# Design review of a nanobody against a DUF86 domain-containing protein

The target was a DUF86 domain-containing protein from Alphaproteobacteria.

Target sequence: MPPEKDERAALVDMLEFVHEIRSFVQGRSRQDLDTDRALLRALERMLELVGECARRVSEGTRRAYPSIPWRAMIGMRNIIAHEYGRVDLDLVWRTAQREMPPVAEALELVVASLTPPQ

Starting nanobody sequence: AVQLQASGGGFVQPGGSLRLSCAASGFTNSRIVMGWFRQAPGKEREFVSAIYWDDGSTYYADSVKGRFTISRDNSKNTVYLQMNSLRAEDTATYYCAADEFFGGVTPEYYLYWGQGTQVTVSS

The two are predicted to dock like this:
């Protein structure tokens, strides 16, 4: 895939994962992470995939949209890690519930900006 | 630009207490995470504690849970680290750090750093 099309595909995938994260936390609470292992694993995996997508976005695009926390998203797994490699449930929840909605809104603008007009 | 000034370090006996302060200026939004990291000679900088400005959520490294308390004073844009039951292994240079996103436990994900303040725990 050409570099521009790889970046656009990464941004589209990134947006889709962010939307899935928002869907998974809809109607839930932080306490659900203590008992629902499927939810926790889904959130962990989706957050990791967001970071993998962010790593494929060019530096030029990242600088053009500084409201997206590219540095933090690229390092997502390390940000949510706890001592001894355990996942920090409070940080997973905060990232999914509080940080992803504004990222989704910003990503919609980025994806729209890279779609040629018809 | 964001400026961070850490203070409150010193010498203390094991079992003693210290309170570190980190004064902040230049933030442009309320989605701020502020944290403390420490670095002993010959070791990598390690996470100690963090607090989110918007809701006051706090996080601690396992090694300090129950002994250290992070808090904030929004009227002065200042974060405090109350360190109780200090041990020799707590000896380090302590750094405050901040980010306008979600930081985490990895020092590379904090954009702003203060000068270190030395904490020495020795009999």
């Amino acid at each position: 895939m050409p570099p521009e099309k790889d970046e656009r595909a990464a941004l589209v995938d990134m947006l889709e994962f962010v939307h899935e994260i928002r869907s998974f936390v809809q109607g839930r609470s932080r306490q659900d992470l203590d008992t629902d292992r499927a939810l926790l694993r889904a959130l962990e995996r989706m957050l990791e995939l967001v970071g993998e997508c962010a790593r494929r976005v060019s530096e030029g695009t990242r600088r053009a949209y500084p409201s997206i926390p590219w540095r933090a998203m690229i390092g997502m797994r390390n940000i949510i890690a706890h001592e001894y490699g355990r996942v920090d449930l409070d940080l997973v929840w905060r990232t999914a519930q509080r940080e992803m909605p504004p990222v989704a809104e910003a990503l919609e603008l980025v994806v729209a900006s890279l779609t040629p007009p018809q | 630009a964001v400026q961070l000034q850490a203070s409150g370090g010193g010498f203390v006996q094991p079992g003693g207490s210290l309170r570190l302060s980190c004064a902040a200026s230049g933030f442009t939004n309320s989605r701020i995470v502020m944290g403390w990291f420490r670095q002993a000679p010959g070791k990598e900088r390690e996470f100690v504690s963090a607090i989110y400005w918007d809701d006051g959520s706090t996080y601690y490294a396992d090694s300090v849970k129950g002994r250290f308390t992070i808090s904030r004073d929004n009227s002065k844009n200042t974060v405090y680290l109350q360190m109780n039951s200090l041990r020799a292994e707590d000896t380090a240079t302590y750094y405050c750090a901040a980010d306008e996103f979600f930081g985490g436990v990895t020092p590379e994900y904090y954009l702003y750093w203060g000068q270190g303040t030395q904490v020495t725990v020795s009999s």

All structures and binding outcomes described here were computed, and none was measured.

## The binder's CDR loops

The first candidate changed binder Arg31 to Ser in CDR1 and Tyr52 to Arg in CDR2, and was predicted to be deleterious. The pair moved a positive charge from one loop to another and removed an aromatic ring. Neither the starting design nor the candidate could be placed reliably on the target, so no contacts explained the difference. The starting design remained the baseline, the best design so far.

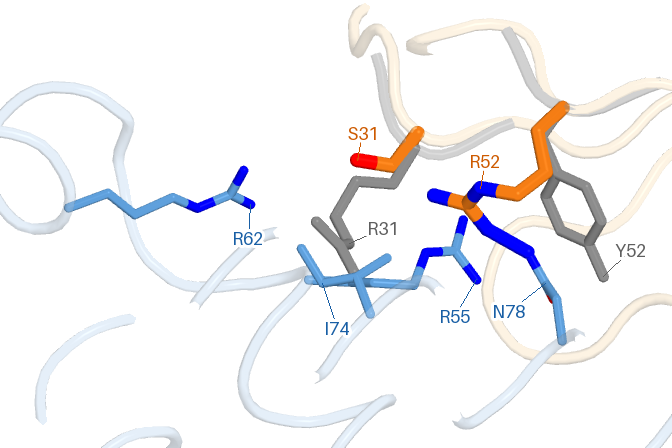
Binder Tyr52 to Arg and Arg31 to Ser near target Arg55, Arg62, Ile74 and Asn78, with the old binder laid onto the new pose, old side chains gray, new ones orange and target residues blue. These views use one predicted model apiece and draw its polar contacts as dashes; the discussion ignores those that don't recur across predictions.

Changing binder Asn29 to Phe in CDR1, with Phe101 to Leu and Gly103 to Tyr in CDR3, was predicted to stabilize the complex greatly. The nanobody now adopted a well-defined position. Its Tyr103 lay against target Met76, Ile79, Leu91 and Val92, while its Leu101 only grazed target Arg71 and Ala72, and its Phe29 made no lasting contact. A tyrosine ring can cover nonpolar surface that glycine leaves exposed, which offered a plausible explanation, although the comparison isolated none of the three replacements. All three were carried into the new baseline.

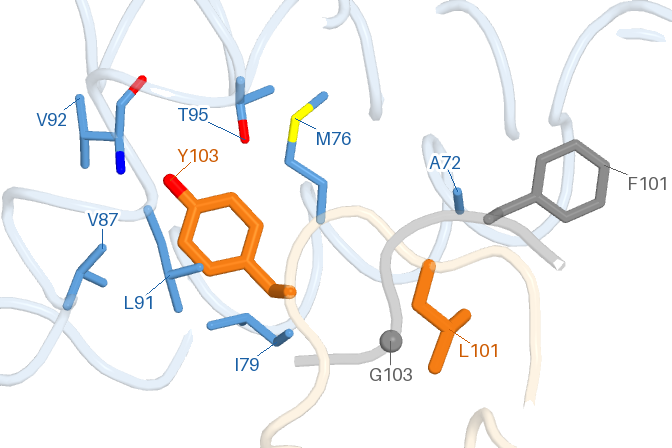
Binder Gly103 to Tyr and Phe101 to Leu near target Ala72, Met76, Ile79, Leu91 and Val92, with the old binder laid onto the new pose.

## CDR3 and the target surface around Arg71 and Met76

The next candidate combined binder Tyr52 to Asn, Phe102 to Val and Thr106 to Ser, and was predicted to be strongly deleterious. In the baseline, binder Phe102 nestled among target Pro69, Ala72, Met73, Met76, Thr95, Glu99 and Met100, a largely nonpolar pocket whose flexible methionines suited an aromatic ring. Binder Tyr52 rested on target Leu91 and Arg94, and binder Thr106 on target Ile79. With all three side chains made smaller, the binder no longer had a reliable placement. Lost packing was a likely cause, but its share at each position was unknown.

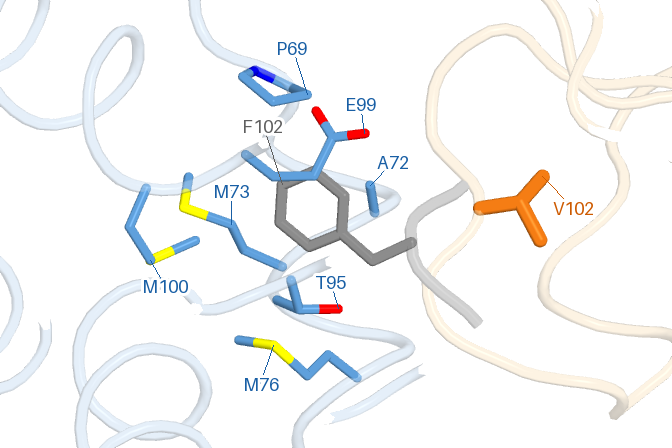
Binder Phe102 to Val among target Pro69, Ala72, Met73, Met76, Thr95, Glu99 and Met100, with the candidate laid onto the baseline pose.

A single replacement in CDR3, binder Glu100 to Val, was predicted to destabilize the complex severely. The glutamate had only brushed target Ala72, yet with valine the binding geometry became uncertain. So light a contact did not explain the result. The glutamate may have supported the shape of the loop or its charge balance, or a side chain branched close to the backbone may have fitted poorly there.

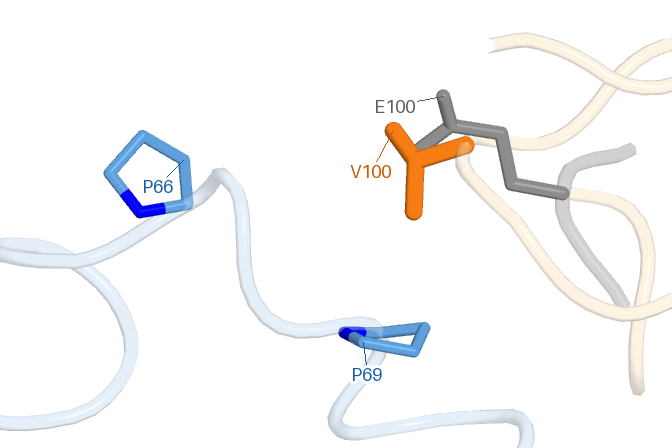
Binder Glu100 to Val, shown with target Pro66 and Pro69.

Binder Ile32 to Asp, Asp99 to Val and Tyr103 to Gly were together predicted to be highly deleterious. Binder Asp99 had formed a salt bridge with target Arg71, which valine could not keep, and glycine removed the ring that had covered target Met76, Ile79, Leu91 and Val92. Binder Ile32 had no persistent target contact, though a charge there might have disturbed CDR1. The candidate had no dependable placement, and any of these changes could have contributed.

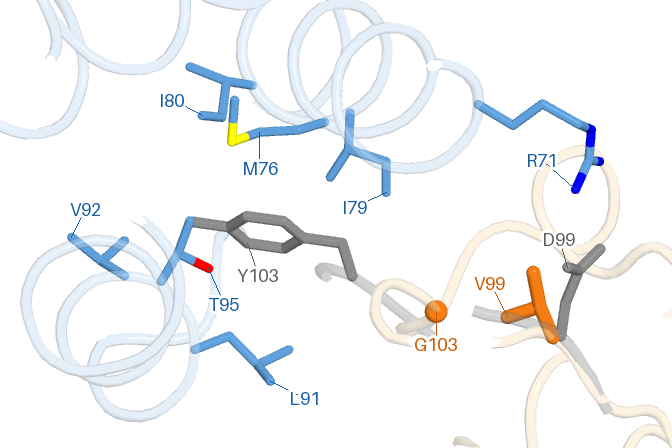
Binder Tyr103 to Gly and Asp99 to Val near target Arg71, Met76, Ile79, Leu91 and Val92, with the candidate laid onto the baseline pose.

Pairing binder Phe102 to Thr with Tyr103 to Asp was predicted to destabilize the complex greatly. The two neighboring rings had occupied the target's methionine-lined pocket and the adjacent surface at Ile79 and Leu91. With small polar side chains in their place, no clear binding mode emerged. Reduced hydrophobic burial was a reasonable inference, but this pair could not show whether both positions mattered equally.

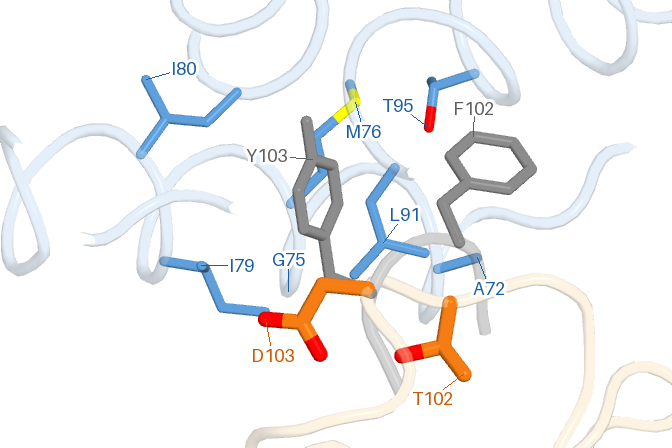
Binder Phe102 to Thr and Tyr103 to Asp near target Ala72, Met76, Ile79, Leu91 and Thr95, with the candidate laid onto the baseline pose.

## The flanks at target Leu91 and Arg71

Another candidate changed binder Tyr59 to Leu in CDR2 and Leu111 to Asp in CDR3, and was predicted to be strongly deleterious. Binder Tyr59 had leaned on target Asp90 and Leu91, and binder Leu111 on target Arg71. An aspartate beside an arginine could in principle form a salt bridge, but the candidate could not be positioned reliably. The original leucine may have suited the nonpolar stem of the arginine, and the broad ring at position 59 may have been hard to replace. The two effects were not separated.

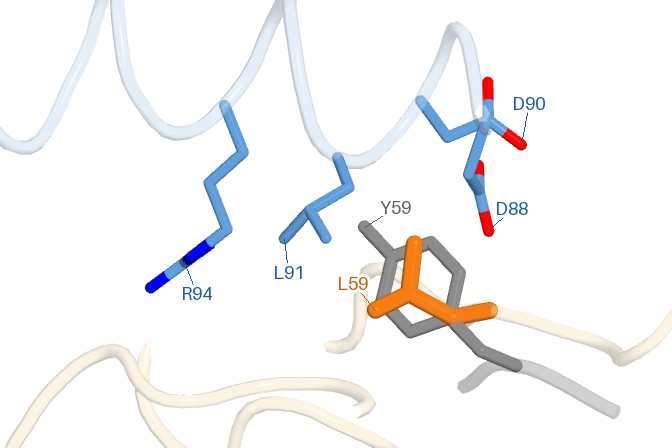
Binder Tyr59 to Leu beside target Asp88, Asp90, Leu91 and Arg94.

The combination of binder Tyr52 to Glu, Tyr59 to Met and Phe102 to Asp was predicted to destabilize the complex severely. Both tyrosines had touched the target helix carrying Asp90, Leu91 and Arg94, and the phenylalanine had filled the pocket. Without these rings, the model gave no trustworthy arrangement. Aspartate seemed particularly ill suited to the pocket, where its charge would sit among methionines and close to target Glu99, though it was not tested alone.

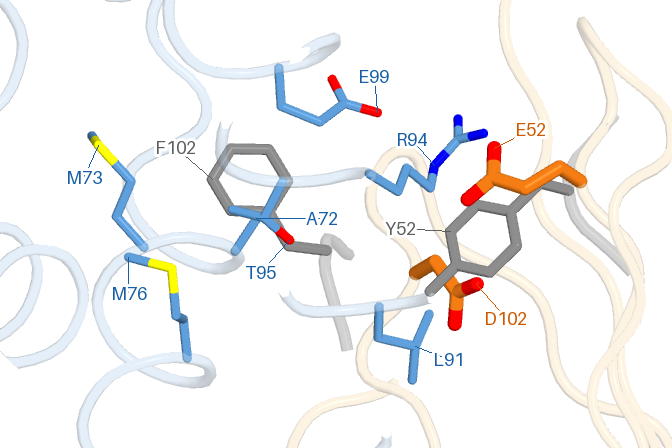
Binder Phe102 to Asp and Tyr52 to Glu near target Met73, Met76, Leu91, Arg94 and Glu99, with the candidate laid onto the baseline pose.

## CDR3 beside target Asn78 and Ile79

Changing binder Tyr103 to Asp together with Tyr109 to Thr was predicted to be beneficial. Binder Asp103 kept only the contact with target Ile79, giving up Met76, Leu91 and Val92. Binder Thr109 preserved the backbone hydrogen bond to target Arg71, but lost the tyrosine's packing against target Gly75 and Asn78 and its hydrogen bond to Asn78.

New contacts appeared elsewhere: binder Phe47 met target Tyr84, binder Tyr59 reached target Val87, and binder Val105 settled against target Leu91. This suggested that removing bulk let the nanobody seat itself differently, although the pair did not reveal which replacement was responsible. Both entered the baseline.

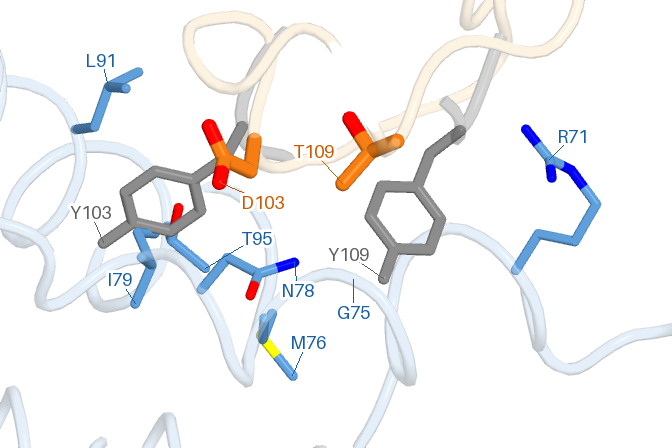
Binder Tyr103 to Asp and Tyr109 to Thr near target Arg71, Gly75, Met76, Asn78, Ile79 and Leu91.

## The target helix at Arg94 and Arg98, and the adjoining pocket

Binder Tyr52 to Asn, Asp55 to Arg and Glu100 to Lys made up a candidate predicted to be highly deleterious. Binder Asp55 had formed salt bridges with target Arg94 and Arg98, so an arginine there would have faced like charges. The candidate also gave up the Tyr52 ring against target Leu91 and Arg94, and reversed the charge at binder position 100, which had lightly touched target Ala72. Its placement became uncertain. Repulsion was a plausible contributor, but could not be separated from the other changes.

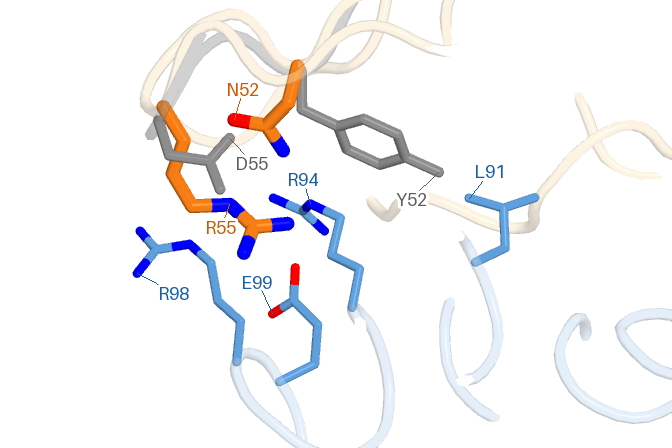
Binder Asp55 to Arg and Tyr52 to Asn near target Leu91, Arg94, Arg98 and Glu99, with the candidate laid onto the baseline pose.

Changing binder Tyr52 to Leu, Phe102 to Met and Asp103 to Ser was predicted to destabilize the complex greatly. In this baseline, binder Phe102 filled its usual pocket and also reached target Val103. Binder Tyr52 still lay on target Leu91 and Arg94, and binder Asp103 on target Ile79. Although leucine and methionine are hydrophobic, the candidate found no well-defined position. Flat aromatic shape may therefore have mattered at 52 or 102, with the contribution of the serine unresolved.

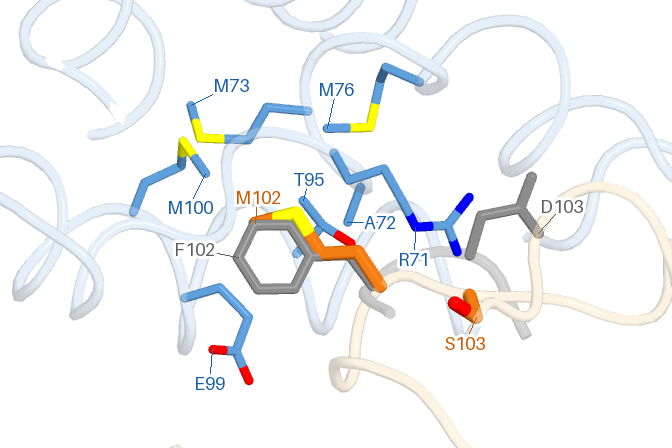
Binder Phe102 to Met and Asp103 to Ser near target Ala72, Met73, Met76, Thr95, Glu99 and Met100.

## CDR3 from position 103 to 111

On its own, binder Asp103 to Tyr was predicted to stabilize the complex. Where aspartate had touched only target Ile79, the ring contacted Ile79, Asp88 and Leu91. Wider coverage, and perhaps removal of a negative charge near target Asp88, appeared to outweigh the loss of the contact between binder Phe102 and target Val103. This candidate became the baseline.

It differed from the earlier Tyr103 baseline only by Tyr109 to Thr, so the gain from the earlier pair could now be traced to the threonine. The aspartate had been a tolerable cost carried along with a beneficial replacement.

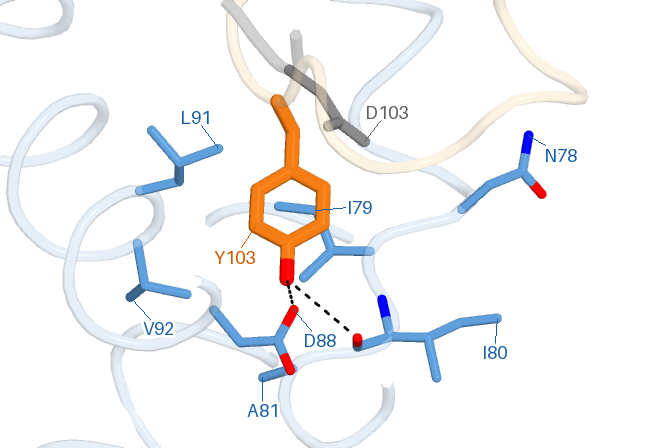
Binder Asp103 to Tyr near target Asn78, Ile79, Asp88, Leu91 and Val92.

A candidate with binder Arg31 to Ile, Thr109 to Leu and Leu111 to Asp was predicted to be strongly deleterious. Binder Arg31 had skimmed the target loop from Pro66 to Pro69, while binder Thr109 and Leu111 had held target Arg71 through a backbone hydrogen bond and packing, respectively. No reliable binding mode remained. Leu111 to Asp had now appeared in two unfavorable candidates, which cast suspicion on it without isolating its effect.

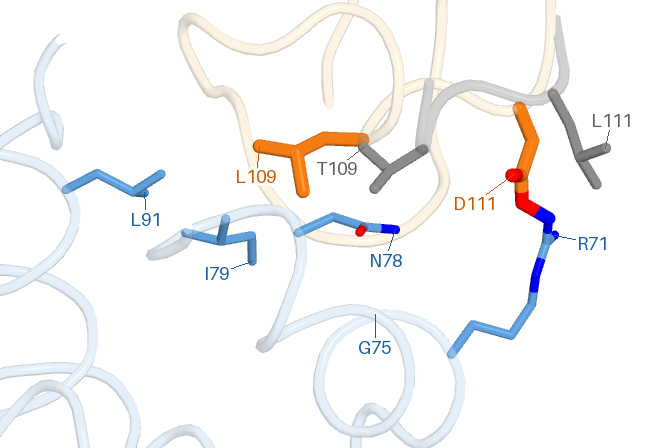
Binder Thr109 to Leu and Leu111 to Asp near target Arg71, Gly75, Asn78 and Ile79.

Binder Pro107 to Gly, tried alone, was predicted to destabilize the complex severely. The proline had made no consistent contact with the target, so contacts did not account for the loss of a defined placement. Proline restricts the backbone and glycine frees it, which suggested that Pro107 helped hold CDR3 in a shape that fitted the target.

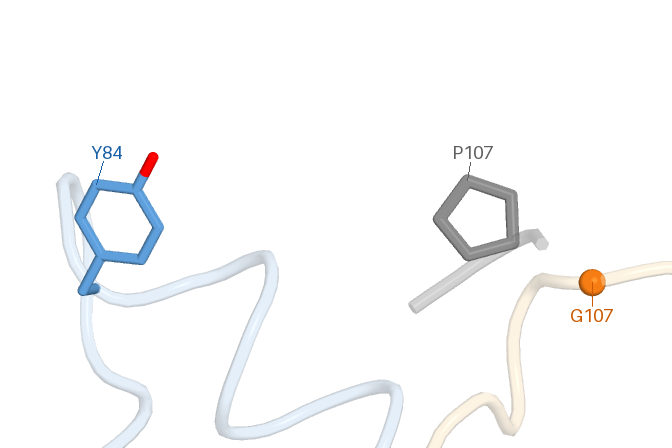
Binder Pro107 to Gly, shown with target Tyr84.

Binder Tyr103 to His with Thr106 to Asn was predicted to be deleterious. The tyrosine's packing against target Ile79, Asp88 and Leu91 gave way to glancing histidine contacts with Asn78, Ile79 and Leu91. Binder Thr106 had no stable contact in this baseline, and asparagine only just reached target Asn78, which binder Thr109 now also touched. The smaller, more polar ring probably covered the nonpolar surface less well, though Asn106 may have shared the cost. Neither replacement was kept.

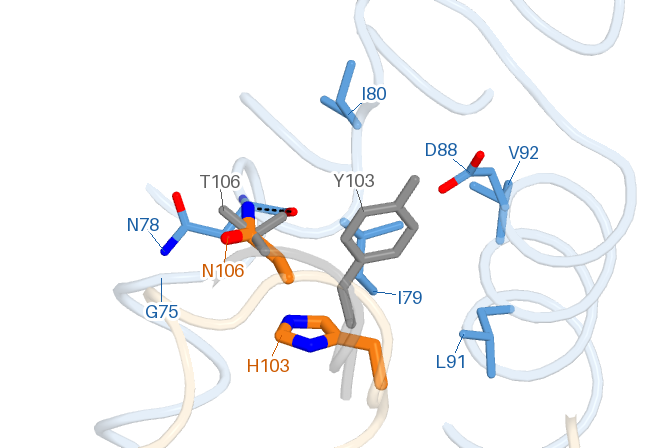
Binder Tyr103 to His and Thr106 to Asn near target Asn78, Ile79, Asp88 and Leu91.

## The whole interface

The best design carried Asn29 to Phe, Phe101 to Leu, Gly103 to Tyr and Tyr109 to Thr. Together these were predicted to stabilize the complex greatly relative to the start, and the interface was modelled with confidence.

Final nanobody sequence: AVQLQASGGGFVQPGGSLRLSCAASGFTFSRIVMGWFRQAPGKEREFVSAIYWDDGSTYYADSVKGRFTISRDNSKNTVYLQMNSLRAEDTATYYCAADELFYGVTPETYLYWGQGTQVTVSS

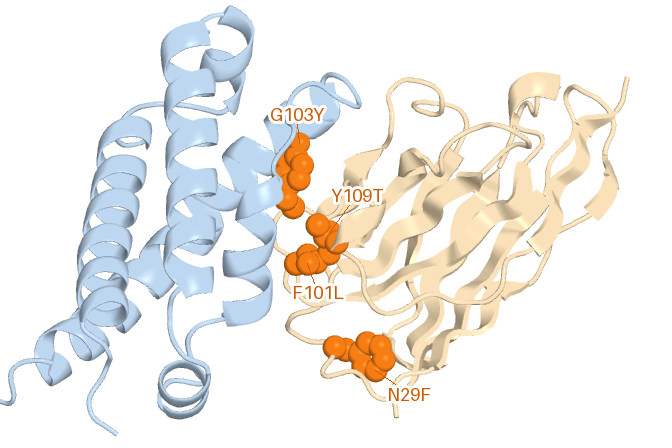
The whole final complex, with the target pale blue, the binder pale orange and side chains that differ from the start as orange spheres.

The predictions favored an aromatic center in CDR3, with binder Phe102 in the pocket lined by target Met73, Met76 and Met100, and binder Tyr103 across target Ile79, Asp88 and Leu91. Tyrosine was directly preferred to aspartate at 103, whereas Phe102 was only ever replaced alongside other residues. Binder Tyr52, Tyr59 and Val105 added nonpolar packing around target Leu91.

Around that center, the favored design met the target's arginines with acidic side chains. Binder Asp54 and Asp55 paired with target Arg94 and Arg98, although Asp54 also lay near the like charge of target Glu99. Binder Asp99 paired with target Arg71, supported by binder Leu111 and by the backbone hydrogen bond at binder position 109, where threonine was preferred to tyrosine.

The predictions also favored keeping binder Glu100 and Pro107, since a single replacement at either was strongly deleterious despite little or no target contact. On the less direct evidence of combined replacements, they argued against removing the binder's rings at 52, 59 and 102, losing its negative charges at 55 and 99, or placing aspartate at 111.